# A nanobody against an Actinosynnema anti-sigma factor antagonist

The starting design was a 116-residue nanobody that sat against helices and neighbouring loops of its target, an anti-sigma factor antagonist from Actinosynnema. All structures and binding effects here were computed, not measured.

Target: MDGQTGAVTRESDGVLITRITGEVDAASTDPIRAEVLDQLDQATGALVLDLREVVFFGSSGISLLAESYARAQRRGLALAVVADQRAVLRPLQVTGMADSLLIKPTLDEAVEAVRAQARQG

Starting nanobody: QVQLVESGGGLVQPGGRLRLSCAASGFTSPPTIMQWYRQSPGTERELVAAIILRIGEPDYGDSVKGRFTISRDNAKTTVYLEMNSLKPEDTATYYCSALQRLDIYWGRGTQVTVSS

Numbering is sequential along each chain, not by antibody convention. The binder's CDR3 lay over target A66 and reached a largely hydrophobic patch around target Y69, M97 and L101. CDR1 and CDR2 met at target S59, while CDR2 and the framework touched the loop around target A26.

## Round 1: Q35→S + D59→N + L102→F

Binder Q35 hydrogen-bonded to target S63, D59 bonded to the target A26 backbone, and L102 occupied the hydrophobic patch. The combination was predicted to be harmful. It gave no reliable pose, leaving the responsible mutation unclear.

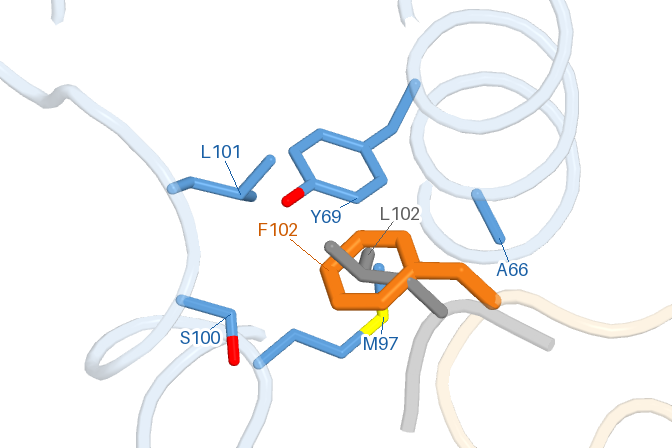
L102→F beside target Y69, M97 and L101, with the old side chain gray, the new one orange and target residues blue. The close-ups each come from a single predicted structure, whose polar contacts are dashed; some don't hold up in repeat predictions, and the text doesn't count them.

## Round 2: I52→V + L99→S + L102→S

Binder I52 touched target S59, L99 touched target I62 and A66, and L102 lay in the patch. These mutations were predicted to be very harmful. No dependable placement emerged; replacing two leucines with small, polar serines probably removed nonpolar packing.

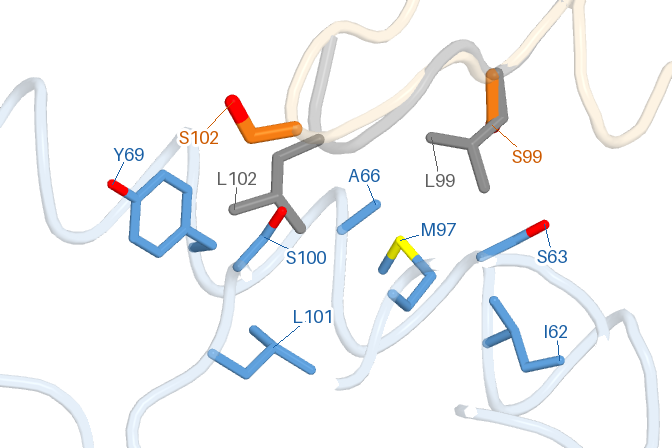
L102→S + L99→S, overlaid on the parent pose near target I62, A66 and Y69.

## Round 3: I52→S + L99→M + I104→K

Binder I52 met target S59, while L99 and I104 flanked target A66, with I104 also reaching target E67. The variant was predicted to be strongly harmful. Its pose was uncertain, but any attraction between lysine and target E67 apparently failed to offset the changed packing.

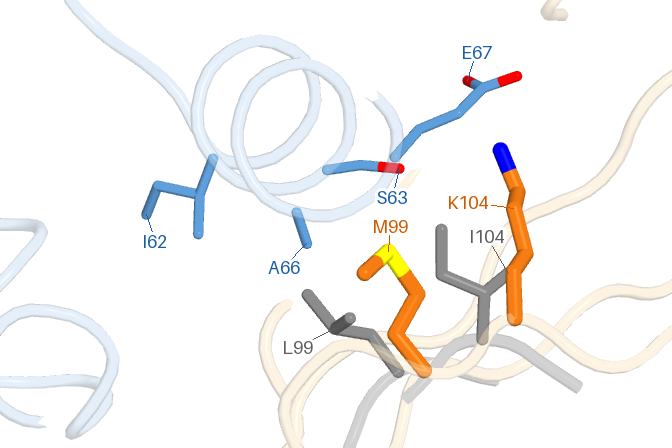
L99→M + I104→K near target I62, A66 and E67.

## Round 4: D59→Q + L102→I

Binder D59 rested against target D25 and A26, and L102 against the patch. The pair was predicted to be harmful. Without a trustworthy model, the lost charge and altered branching were both possible causes.

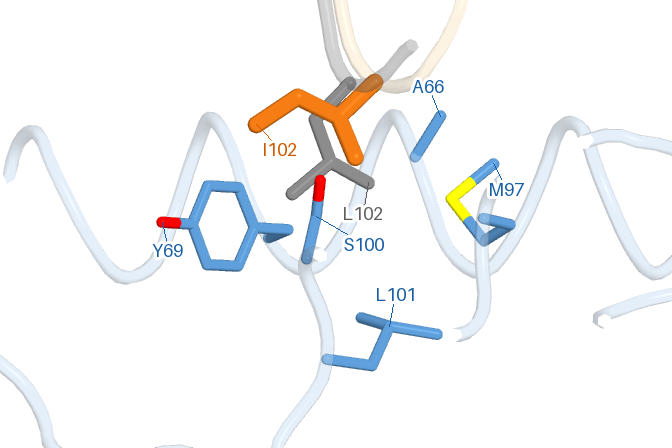
L102→I beside target Y69, M97 and L101.

## Round 5: D59→E + R101→A

Binder D59 bonded to the target A26 backbone, whereas R101 only grazed target M97. The change was predicted to be harmless but brought no gain, so the parent sequence stayed. The longer glutamate kept that bond and added others to target S59 and S60. These extra contacts did not translate into a better prediction.

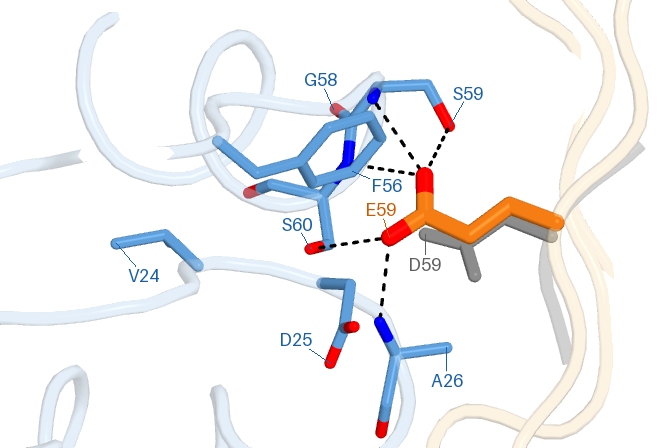
D59→E among target D25, A26, S59 and S60.

## Round 6: D59→L + L99→R + R101→F

Binder D59 held the target A26 backbone, L99 covered target I62 and A66, and R101 brushed target M97. This set was predicted to be very harmful and could not be placed reliably. Leucine cannot make aspartate's side-chain hydrogen bonds, and arginine probably suited the nonpolar surface poorly.

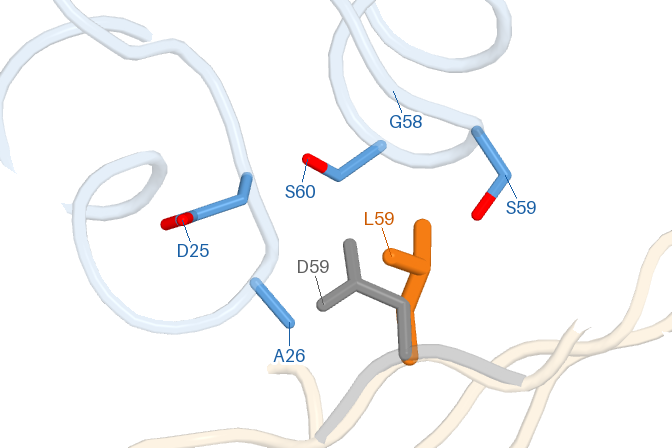
D59→L, overlaid on the parent pose near target D25, A26 and S60.

## Round 7: I55→V + L102→F + I104→F

Binder I55 had no steady contact, L102 sat in the patch, and I104 touched target A66 and E67. Together, the mutations were predicted to be very helpful, and the variant became the parent sequence.

Binder F102 kept leucine's partners, F104 additionally reached target S63, and V55 grazed target V94. Binder Q35 lost its bond to target S63, and L47 its contact with target S60. The larger rings probably covered the helical surface more fully, although no mutation was isolated. L102→F had also appeared in round 1, suggesting that its companions mattered.

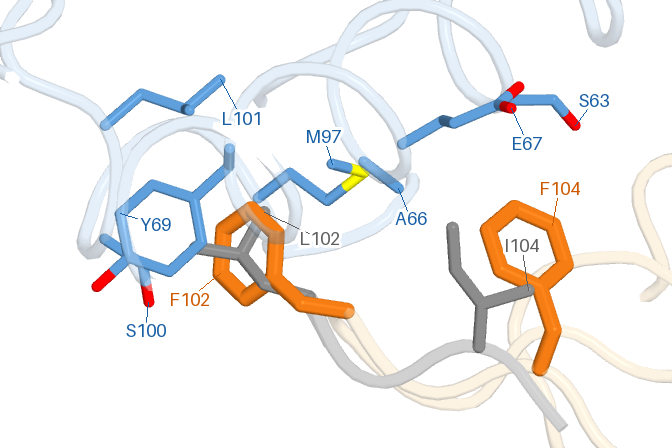
L102→F + I104→F against target S63, A66, E67, Y69 and M97.

## Round 8: T32→R + R101→G

In the new parent, binder T32 touched target T95, and R101 hydrogen-bonded to target S100. The pair was predicted to be helpful and was carried forward.

Binder R32 bonded to the backbone of target T95 and G96 and leaned on target M97, while G101 made no lasting contact. Binder Q35 regained its bond, and I52 and V55 settled against target T95 and V94, respectively. Arginine's reach toward backbone carbonyls plausibly helped, though glycine may also have relaxed CDR3.

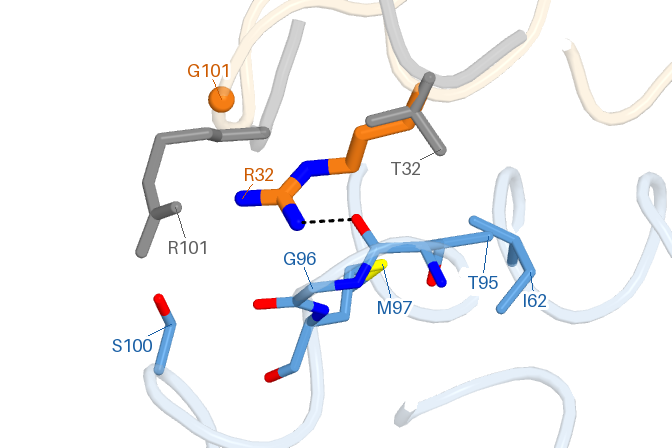
T32→R + R101→G near target T95, G96, M97 and S100.

## Round 9: I33→A + R54→E + D59→P

Binder I33 touched target S59 and S63, R54 bonded to the target V94 backbone, and D59 bonded to target A26 and S60. Replacing them was predicted to be severely harmful. No pose was credible; lost packing, lost hydrogen bonds and proline's rigidity could all have contributed.

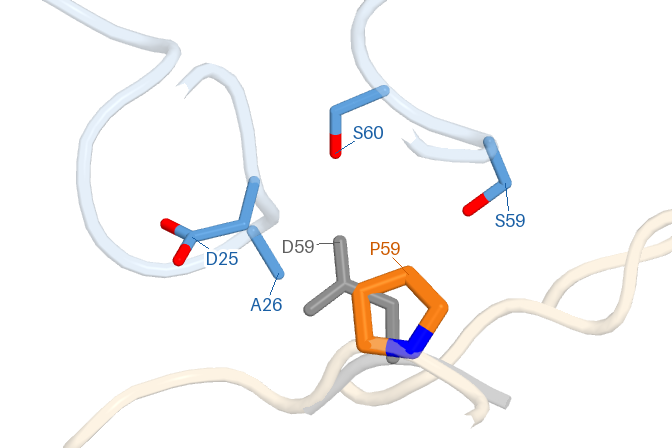
D59→P, overlaid on the parent pose near target D25, A26 and S60.

## Round 10: D59→L + F102→L + F104→V

Binder D59 bonded to target A26 and S60, and both phenylalanines covered the surface around target A66. The mutations were predicted to be very harmful. Placement was unresolved, but they probably weakened the polar and hydrophobic contacts at once.

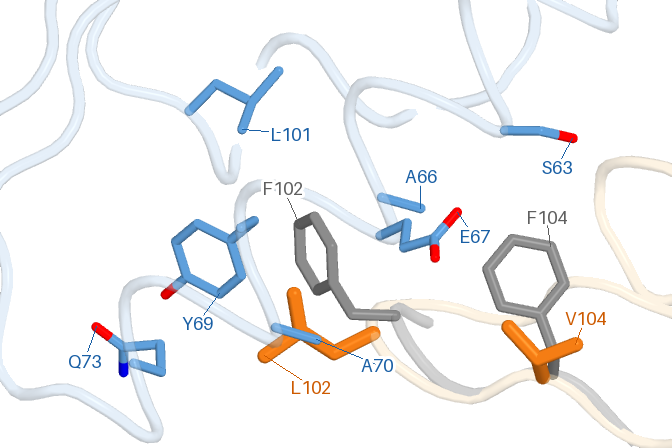
F102→L + F104→V, overlaid on the parent pose near target S63, A66 and Y69.

## Round 11: I33→V + D59→N + L99→R

Binder I33 met target S59 and S63, D59 lay near the like-charged target D25, and L99 touched target A66. This combination was predicted to be highly harmful, with no settled pose. Any relief of repulsion was perhaps outweighed by lost packing or by arginine's charge against alanine.

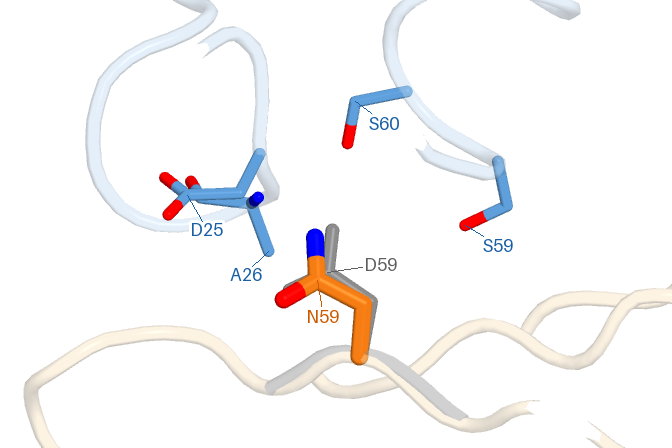
D59→N, overlaid on the parent pose near target D25, A26 and S60.

## Round 12: E57→V + D59→V

Binder E57 skimmed target F56 and G58, while D59 bonded to target A26 and S60. The two valines were predicted to be very harmful. The geometry was uncertain, though losing aspartate's hydrogen bonds was a plausible cause.

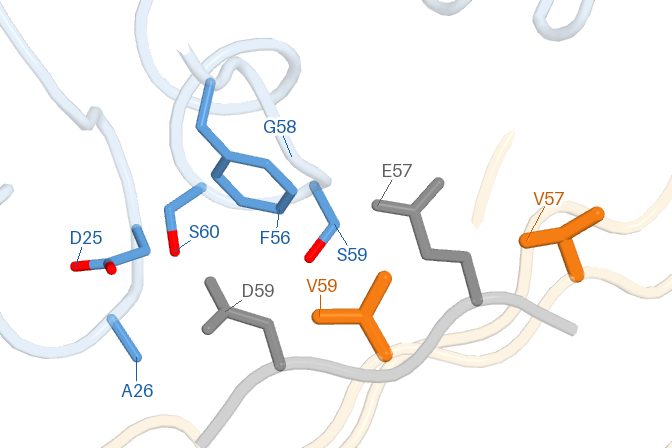
D59→V + E57→V near target A26, F56, G58 and S60.

## Round 13: I33→V + F102→L + F104→K

Binder I33 touched target S59 and S63, F102 filled the patch, and F104 spanned target S63, A66 and E67. The set was predicted to be strongly harmful. No reliable complex formed in the model, and reduced hydrophobic coverage seemed the likely reason.

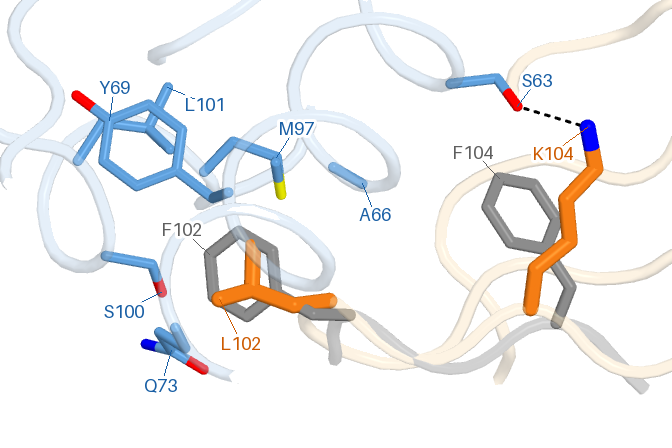
F102→L + F104→K near target S63, A66, Y69 and M97.

## Round 14: R32→F + I33→Q + F102→L

Binder R32 bonded to target T95 and G96, I33 met target S59 and S63, and F102 occupied the patch. These replacements were predicted to be very harmful. The pose was undetermined; phenylalanine's inability to replace arginine's hydrogen bonds may have compounded poorer packing.

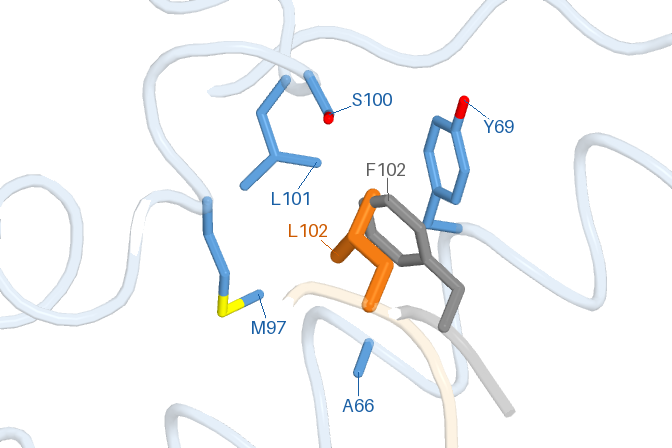
F102→L beside target Y69, M97 and L101.

## Round 15: P30→K + R54→A + Q100→V

Binder P30 and Q100 had no steady target contacts, while R54 bonded to the target V94 backbone. The trio was predicted to be helpful and entered the parent sequence.

Binder A54 only brushed target V94, and K30 and V100 found no lasting partners. Binder I52 lost contact with target T95, and F104 with target E67. The contacts did not explain the gain.

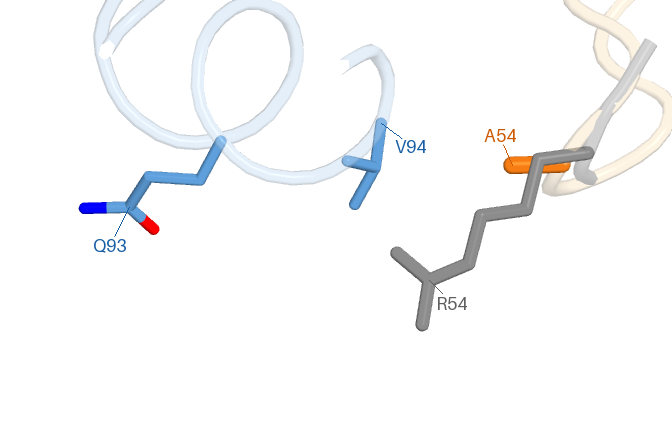
R54→A beside target Q93 and V94.

## Round 16: I33→A + A50→L + F102→M

Binder I33 rested on target S59 and I62, A50 grazed target S59, and F102 sat in the patch. The variant was predicted to be very harmful. It lacked a dependable pose, so lost packing and crowding by leucine remained conjectures.

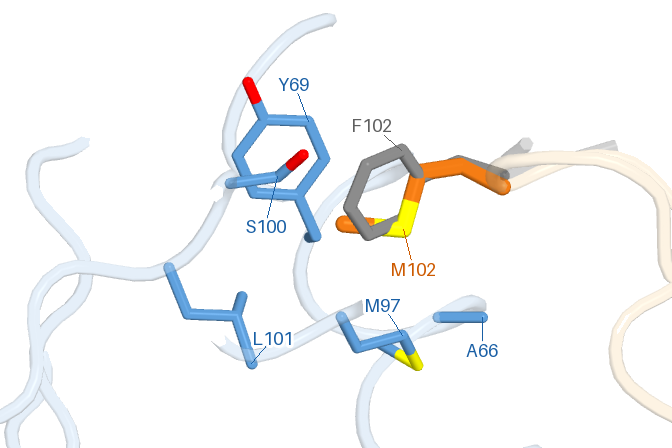
F102→M, overlaid on the parent pose near target Y69, M97 and L101.

## The final design and the target's preferences

The best design came from round 15 and was predicted to bind far better than the start. It carried P30→K + T32→R + R54→A + I55→V + Q100→V + R101→G + L102→F + I104→F.

Final nanobody: QVQLVESGGGLVQPGGRLRLSCAASGFTSKPRIMQWYRQSPGTERELVAAIILAVGEPDYGDSVKGRFTISRDNAKTTVYLEMNSLKPEDTATYYCSALVGFDFYWGRGTQVTVSS

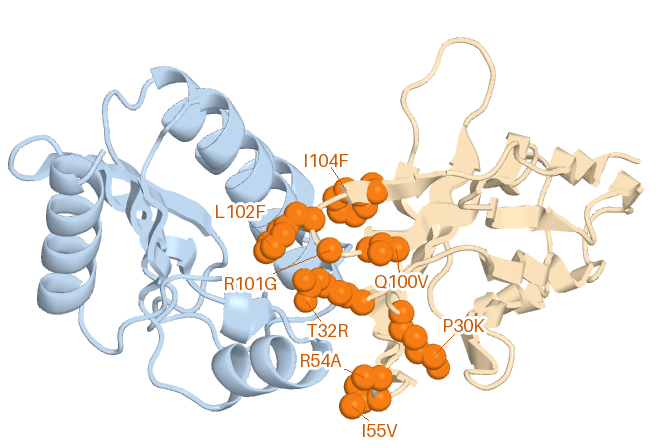
The final complex, with the target pale blue, the binder pale orange and side chains differing from the start as orange spheres.

The predictions favored phenylalanines at binder positions 102 and 104, covering the hydrophobic patch and target S63 and A66, and arginine at binder 32, bonding to the backbone of target T95 and G96. Binder 59 did best as aspartate or glutamate, holding the target A26 backbone despite nearby target D25. Aliphatic binder residues I33, L47, I52, V55 and L99 completed the interface.

The predictions disfavored combinations that removed the acid at binder 59, shrank I33, replaced the phenylalanines, or put positive charge at binder 99 or 104. Because every round changed several residues, these preferences were inferred from combinations rather than established for single mutations.